A nanobody against the N-terminal domain of a resolvase

The target, a resolvase N-terminal domain from Pseudomonadota: MANQRIGYVRVSSLNQNPERQLDGIKLDKVFTDKASARNTNRPQLQAALNHIRSGDTLIVHSMDRLARNVEDMVKLVREMNDRGVSVNSLRRI

The starting binder, a 114-residue nanobody: QVQLVETGGGLVQPGGSLRLSCTASGFTSGTPLLTWYRQAPGKQRELVAVIFWDEGDTNYTDSVRGRFTISRDNTKNMVYLQMNSLKPEDTAVYYCNVGSPESWGQGTQVTVSS

Computed backbone of the complex, before any changes:
């Protein structure tokens, strides 16, 4: 089975096309969380992490979409790397 | 194995600046993030800053945001931490971590004291 490219998107409104945050990238599946006031849950991120396998790539627009704080973001990326999963951001310098 | 060498620590007065350097042998194209951590006496090691090697994204803990800058020299396999406006609470041993979360160097001591 080929390695998959899995997108994760967090948006403030579902009336937008969430895949446009990741335009220009070929993706096998996209998981989208809806941001709301005071909602810190990321159930679709959890679903993405449960779907992803060793050799897959998790793609986000920027790394800060993965967690509320930098400590948790780094911990998550390290956990993915330990599972053999690459985490890539589309943000460029 | 990955070898990490931190340098640039020292004694500095409050409000001063230091630039830490990390040289790592064994960088690979698959290295996803490079970090600085610090450990003060009697405390757990804590994250300070992160840079993502390929994308160049940076981020910082709130206690250092706006004062510290992580950077990379793309020609020398070097990672830097520019520390400005230093405070006594920044006193710690500073470590870089690259390639593997279990790979730690000896660290470099930063002491901020009048």
């Amino acid at each position: 089975m080929a390695n998959q490219r899995i997108g994760y998107v967090r948006v403030s409104s579902l009336n937008q096309n969430p895949e446009r945050q990741l335009d220009g990238i070929k993706l096998d599946k996209v998981f989208t969380d809806k941001a709301s006031a005071r909602n810190t849950n990321r159930p679709q991120l959890q679903a993405a992490l449960n779907h992803i396998r060793s050799g897959d790539t998790l793609i986000v627009h920027s790394m800060d979409r993965l967690a509320r704080n930098v400590e948790d973001m780094v911990k998550l990326v390290r956990e993915m790397n330990d599972r053999g999963v690459s985490v890539n951001s589309l943000r460029r310098i | 194995q990955v070898q990490l060498v931190e340098t640039g620590g020292g004694l500095v007065q409050p409000g001063g600046s230091l630039r830490l350097s990390c040289t790592a042998s064994g960088f690979t194209s698959g290295t996803p993030l490079l970090t600085w951590y610090r450990q003060a006496p009697g405390k757990q090691r804590e994250l300070v800053a992160v840079i993502f090697w390929d994308e160049g994204d940076t981020n910082y803990t709130d206690s250092v945001r706006g004062r510290f800058t992580i950077s990379r020299d793309n020609t020398k396999n070097m990672v830097y931490l520019q520390m400005n406006s230093l405070k006594p609470e920044d006193t710690a041993v500073y470590y870089c971590n690259v390639g593997s979360p279990e790979s730690w160097g000896q660290g470099t001591q930063v002491t901020v004291s009048s």

The site is a largely hydrophobic patch of target helix, formed by Met63, Val70, Met73, Val74 and Val77 and bordered by Glu71, Arg78 and Asn81. Beside it, a target strand and loop carry Ser89 and Arg91. The binder covers the patch with Leu33 of CDR1, framework Leu47, and Val50 and Phe52 of CDR2.

All structures and binding outcomes here are computed, not measured. Residues are numbered sequentially along each chain, not by an antibody convention. Every mutation is in the binder, and each mutant is compared with the incumbent, the best design up to that point.

In this model, Leu33 to Gly with Val50 to Ser appears to leave the binder far worse at binding the target. In the incumbent, Leu33 rests on the target's Val77 and Val50 on its Val74; the mutant has no reliable placement. Lost hydrophobic surface is a likely cause, though the blame cannot be divided.

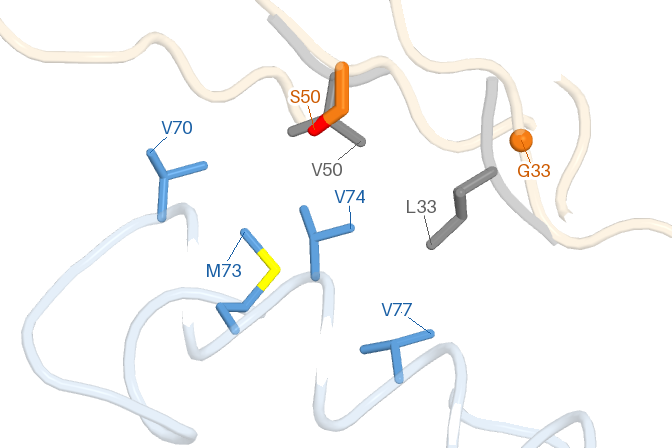
Leu33 to Gly and Val50 to Ser, overlaid on the earlier pose near target Val74 and Val77, with old side chains gray, new ones orange and target residues blue. Here and below, any dashes link polar atoms that lie close in one sampled model; the text goes by what most predictions agree on, which may be fewer bonds.

Computed for Pro32 to Ile with Asp57 to Met: essentially unaltered binding. Pro32 lies against the target's Asn81, which isoleucine only grazes. Asp57 hydrogen-bonds to the target's Ser89 and leans on its Arg91, whereas methionine finds no lasting partner. These contacts seem dispensable, unless one mutation masks the other, and neither change is kept.

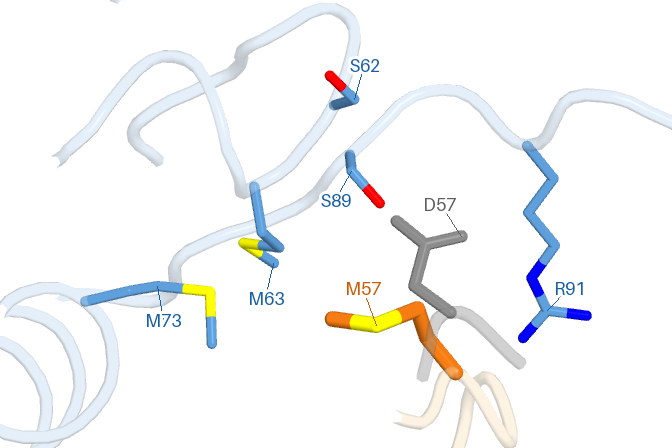
Asp57 to Met, with target Met63, Ser89 and Arg91.

The verdict on Phe52 to Tyr is that the mutant is predicted to bind worse. Phe52 sits against the target's Met63, Met73 and Val77, and with tyrosine the complex becomes uncertain. The added hydroxyl plausibly finds neither room nor a hydrogen-bonding partner among these nonpolar side chains.

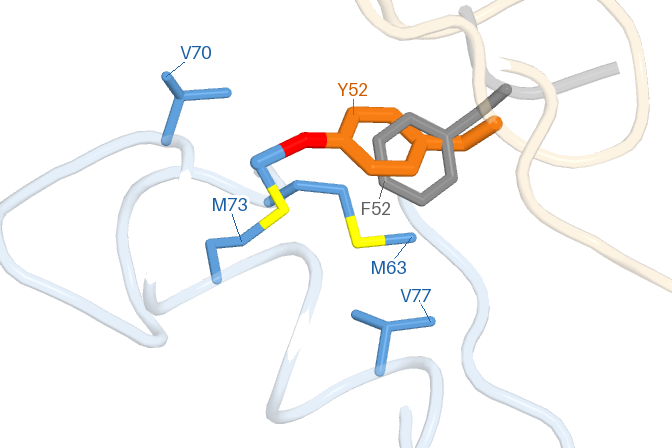
Phe52 to Tyr, with target Met63, Met73 and Val77.

Asp57 to Lys appears, in the model, to make the binder worse at binding. The aspartate's contacts with the target's Ser89 and Arg91 give way to an unresolved pose. Since neutral methionine passes in the earlier double mutant, a positive charge near the arginine is a likelier fault than the missing hydrogen bond.

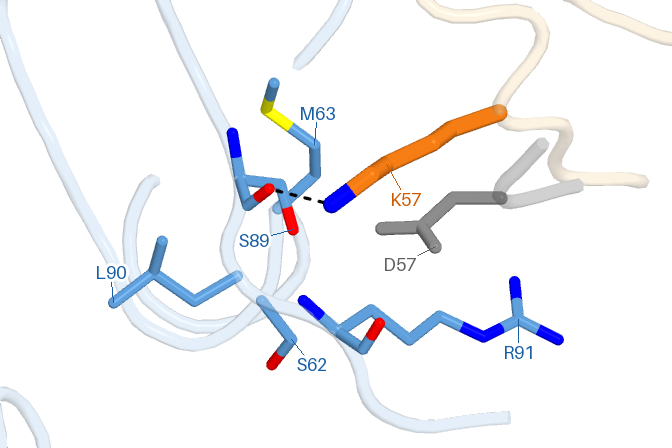
Asp57 to Lys, with target Ser89 and Arg91.

Computed for Leu33 to Ile with Asn59 to Thr: much weaker binding. The original residues meet the target's Val77 and Val70 respectively, and the mutant cannot be placed with confidence. Both replacements branch close to the backbone, which may spoil the fit, but either could be responsible.

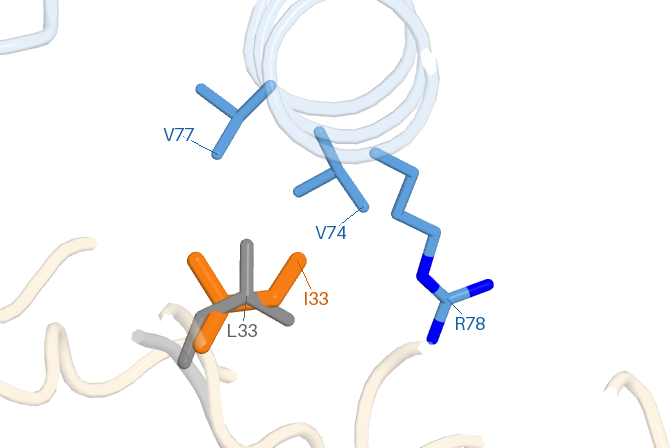
Leu33 to Ile, with target Val74, Val77 and Arg78.

For Asn97 to Gly, in CDR3, the prediction is that the mutant binds worse. Asn97 hydrogen-bonds to the target's Arg78, while glycine makes no stable contact. The binder's Glu102 picks up a salt bridge to that arginine, evidently without making good the loss.

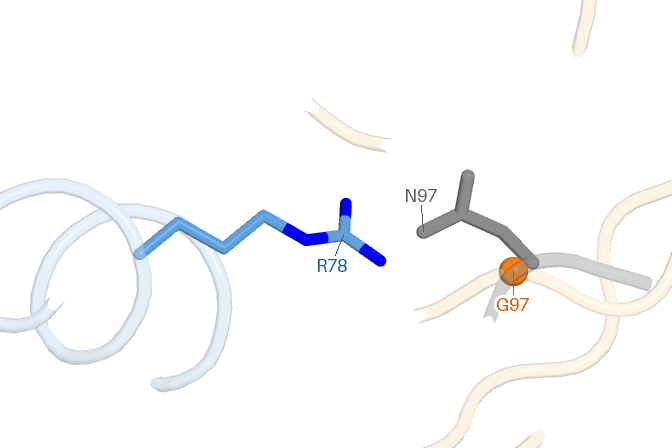
Asn97 to Gly, with target Arg78.

In this model, Val50 to Lys appears to leave the binder far worse at binding. Valine covers the target's Val74; with lysine, no dependable pose emerges. A charge buried against a hydrophobic patch gives up its water for little return, which probably explains the result.

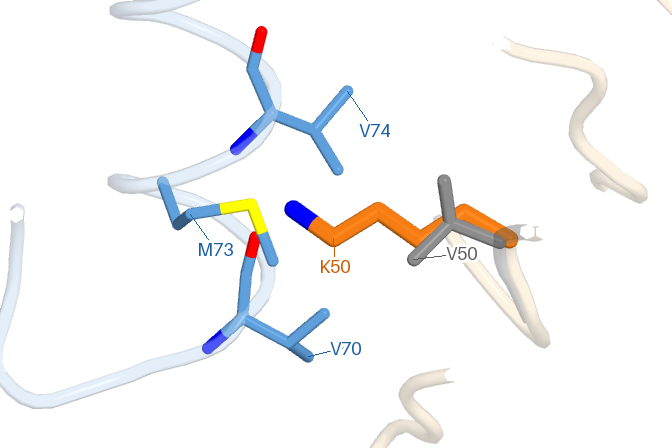
Val50 to Lys, overlaid on the earlier pose, with target Val70, Met73 and Val74.

Computed for Asn97 to Arg: about the same binding, so the asparagine stays. The hydrogen bond to the target's Arg78 is replaced by two positive charges in proximity, and the contacts do not explain why this is tolerated. Glycine's penalty may therefore reflect a missing side chain or a looser backbone more than one lost bond.

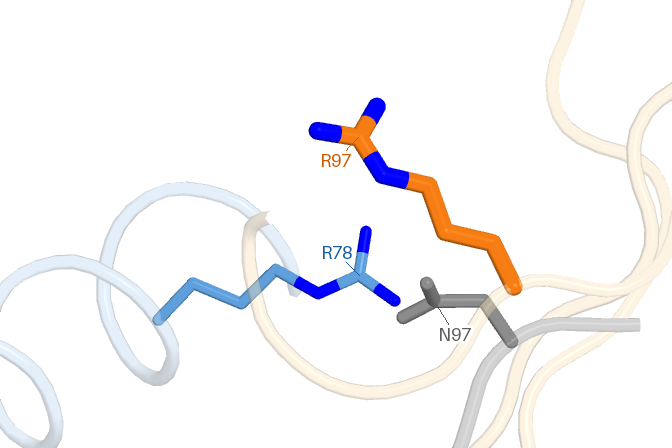
Asn97 to Arg, with target Arg78.

The verdict on Gly56 to Ile is that the mutant is expected to bind worse. Gly56 has no persistent contact with the target, yet replacing it leaves the pose in doubt. CDR2 may need a backbone conformation that glycine adopts easily, or may simply lack space here.

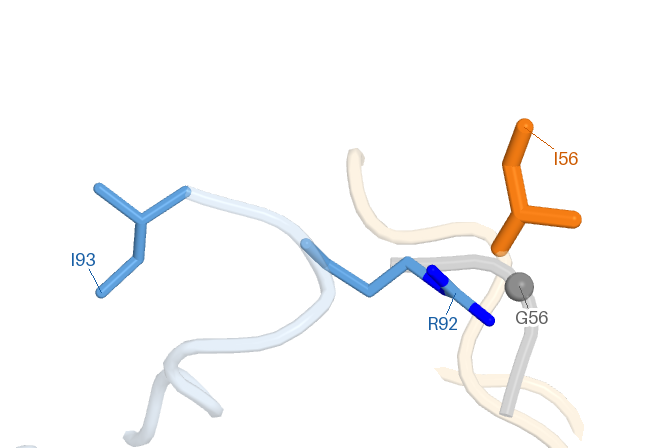
Gly56 to Ile, with target Arg92 and Ile93.

Val50 to Tyr with Asp57 to Thr appears, in the model, to leave the binder far worse at binding. The incumbent's contacts with the target's Val74, Ser89 and Arg91 yield to an unreliable placement. A large ring may overfill the valine's space, although the threonine's share is unknown.

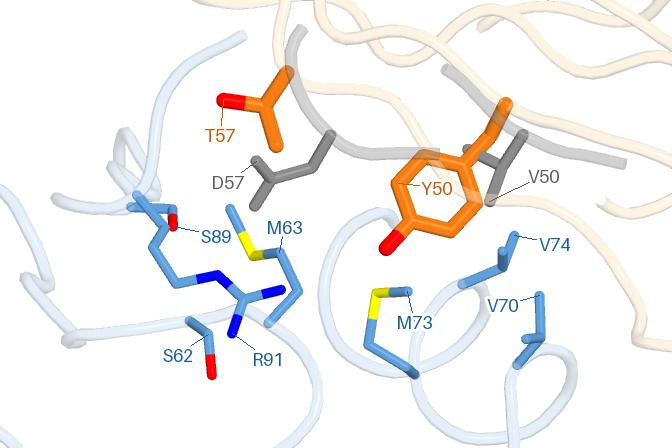
Val50 to Tyr and Asp57 to Thr, with target Val74, Ser89 and Arg91.

Computed for Pro101 to Asp: essentially unaltered binding, and the incumbent stands. Where proline has no steady partner, aspartate forms a salt bridge with the target's Arg78, which also gains a hydrogen bond from the backbone of the binder's Gly99. Meanwhile the binder's Pro32 leaves the target's Asn81. The changes may cancel, and exposed salt bridges often add little.

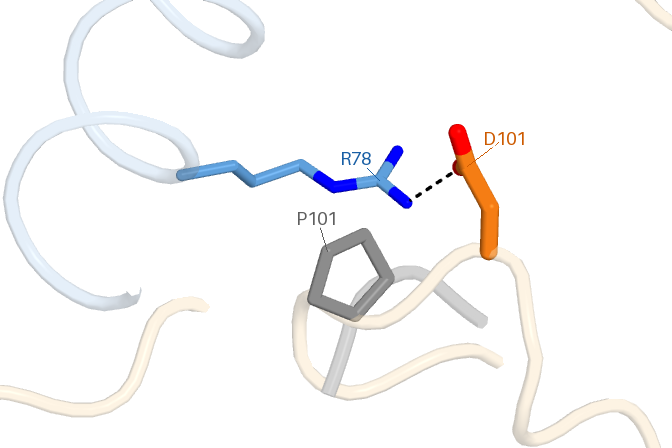
Pro101 to Asp, with the old binder overlaid on the new pose beside target Arg78.

For Phe52 to Val, the prediction is that the mutant binds about as well, and it is not adopted. Of the phenylalanine's target partners, valine keeps Met63 but not Met73 or Val77. The binder's Thr31 gains packing and a hydrogen bond at the target's Val87, while its Pro32 and Glu55 lose their holds on the target's Asn81 and Ser89 backbone. Taken with tyrosine, this suggests that position 52 accepts shrinkage more readily than a polar extension.

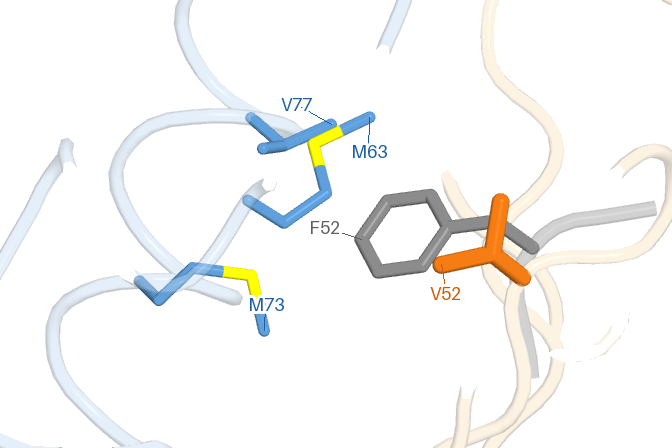
Phe52 to Val, with target Met63, Met73 and Val77.

In this model, Asp54 to Gln appears to leave the binder better at binding, and the mutant becomes the incumbent. Neither side chain holds a contact with the target, although the binder's Asn59 now reaches the target's Met73. Removing a charge from the acidic CDR2 loop may help indirectly, but the contacts give no clear reason.

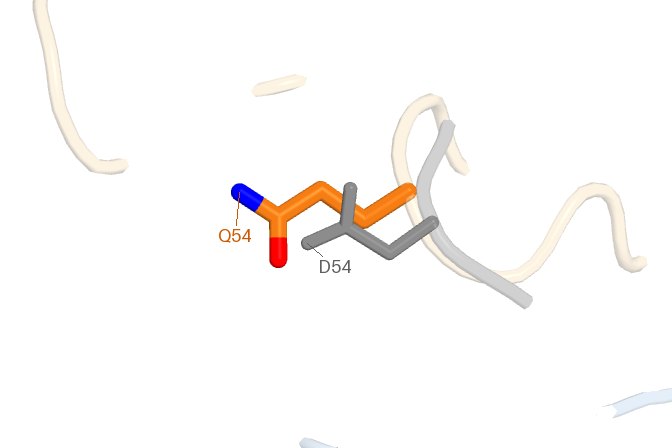
Asp54 to Gln, with no target residue near enough to be drawn.

Computed for Asn59 to Trp: weaker binding. Asparagine touches the target's Val70 and Met73, tryptophan only Val70, and the pose shifts. The binder's Pro32 and Leu33 gain the target's Val77 and Val74 respectively, but its Phe52 and Leu47 lose those same valines, and its Glu55 releases the target's Ser89 backbone. The bulky ring seems to push the binder out of register.

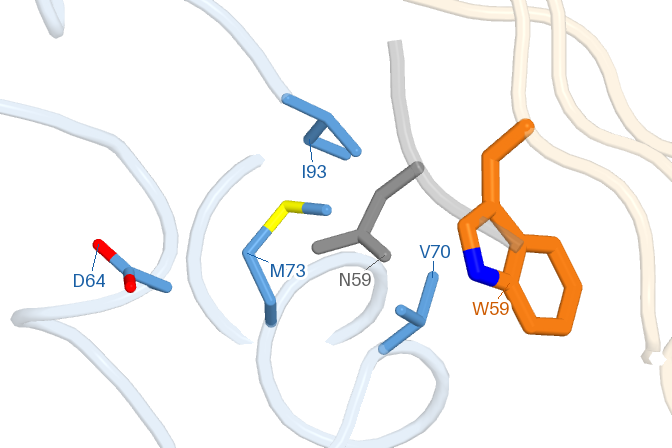
Asn59 to Trp, with target Val70 and Met73.

The verdict on Thr31 to Leu is that the mutant is predicted to bind about the same, so threonine remains. Neither residue settles against the target, though the binder's Thr35 comes to rest on the target's Val74. A hydrophobic side chain presumably earns little without a surface to cover.

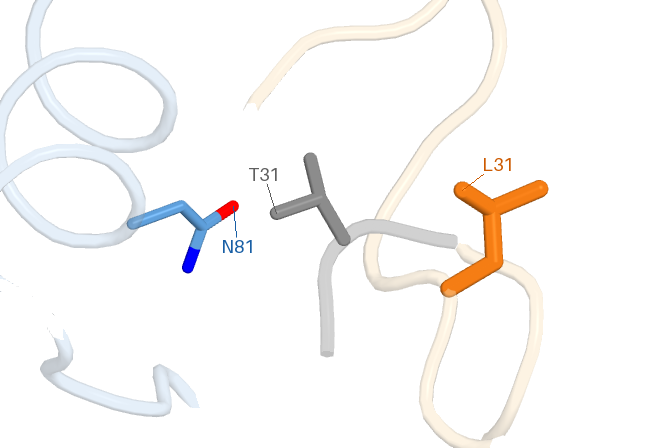
Thr31 to Leu, with target Asn81.

Leu33 to Asn appears, in the model, to make the binder far worse at binding. In this incumbent the leucine lies against the target's Val77 and Arg78, and with asparagine the placement is uncertain. The two side chains are broadly similar in shape, so polarity is the probable culprit.

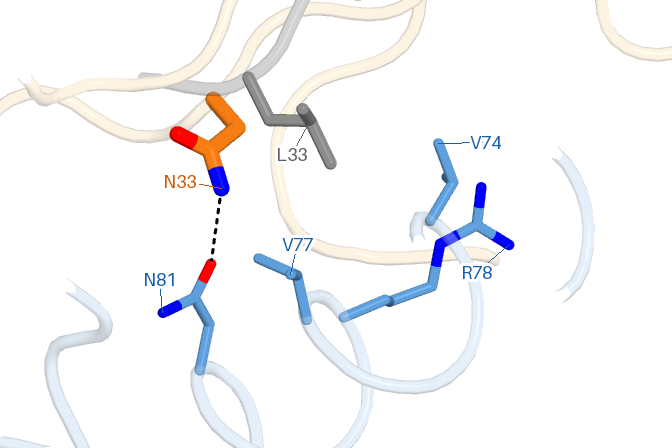
Leu33 to Asn, with target Val77 and Arg78.

Computed for Asp57 to Glu: tighter binding, which makes this mutant the incumbent. The aspartate by now only brushes the target's Met63, Ser89, Arg91 and Arg92. Glutamate packs against the target's Ser62, Met63 and Arg91, and hydrogen-bonds to its Met63 backbone and Ser89. One extra methylene apparently brings the carboxylate within reach of partners that methionine and lysine could not engage in this way.

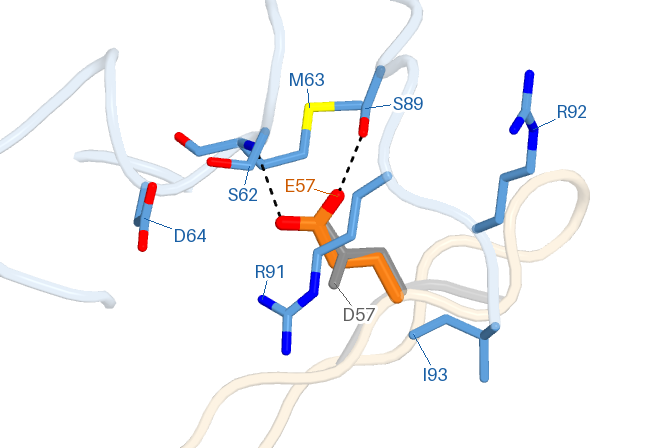
Asp57 to Glu, with target Ser62, Met63, Ser89 and Arg91.

For Leu33 to Phe with Gly99 to Leu, the prediction is that the mutant binds better, and both mutations are carried forward. Position 33 trades the target's Arg78 for Val74 while keeping Val77. Leu99 lies along the target's Arg78 and Asn81, where glycine merely skims the arginine.

Nearby, the binder's Pro32 gains the target's Val77, its Thr35 exchanges a hydrogen bond to the target's Arg78 for packing on Val74, and its Thr61 hydrogen-bonds to the target's Glu71. Its Asn59 loses the target's Met73. Fuller coverage of the helix is a plausible explanation, but neither mutation can be credited alone.

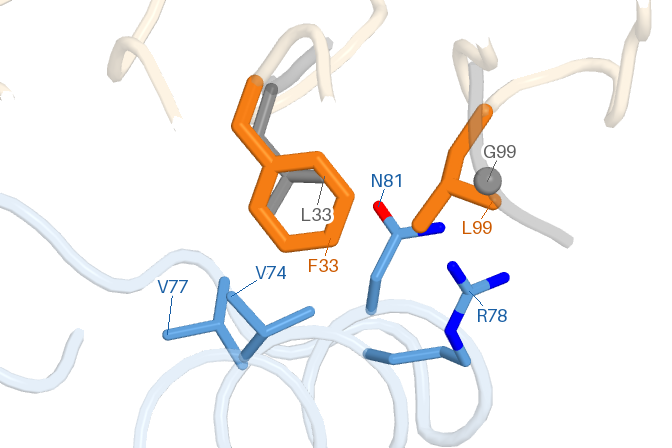
Leu33 to Phe and Gly99 to Leu, with target Val74, Val77, Arg78 and Asn81.

In this model, Pro32 to Phe appears to leave the binder far worse at binding, and the incumbent stands. Proline nestles against the target's Val77 and Asn81, whereas phenylalanine holds no contact; the binder's Asn59 regains the target's Met73 to no avail. Since isoleucine passes here in an earlier double mutant, the ring may be too large, or the proline may matter more beside Phe33.

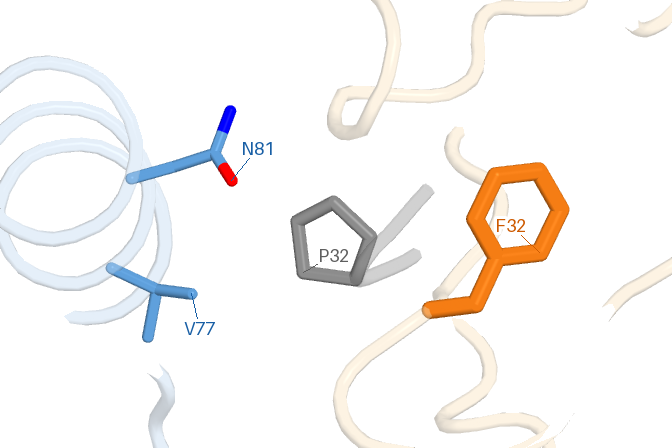
Pro32 to Phe, with target Val77 and Asn81.

The best design overall carries Leu33 to Phe, Asp54 to Gln, Asp57 to Glu and Gly99 to Leu. It has a confidently modelled interface and is predicted to bind far better than the starting nanobody.

Its sequence: QVQLVETGGGLVQPGGSLRLSCTASGFTSGTPFLTWYRQAPGKQRELVAVIFWQEGETNYTDSVRGRFTISRDNTKNMVYLQMNSLKPEDTAVYYCNVLSPESWGQGTQVTVSS

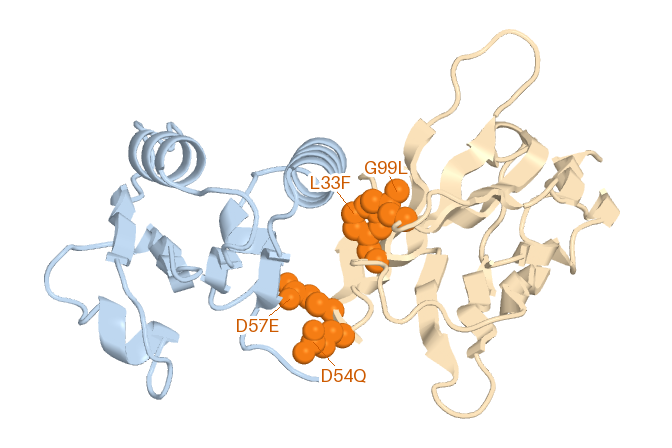
The final complex, with the target pale blue, the binder pale orange and side chains that differ from the start as orange spheres.

The predictions favor a closely fitted nonpolar cover for the target's Met63, Val70, Met73, Val74 and Val77, supplied by the binder's Pro32, Phe33, Leu47, Val50 and Phe52. Position 33 wants a sizable hydrophobe, though not necessarily any such residue; position 50 is best left as valine; and position 52 accepts phenylalanine or valine.

At the rim, they favor glutamate at binder position 57 to reach the target's Met63 backbone and Ser89, with glutamine at 54 and glycine retained at 56. The target's Arg78 and Asn81 are well served by the binder's Asn97 and by Leu99, the latter tested only alongside Phe33, while a further acid at 101 brings no predicted gain. They disfavor a polar residue at binder position 33, lysine at 50 or 57, tyrosine at 52, glycine at 97, and large rings at 32 or 59.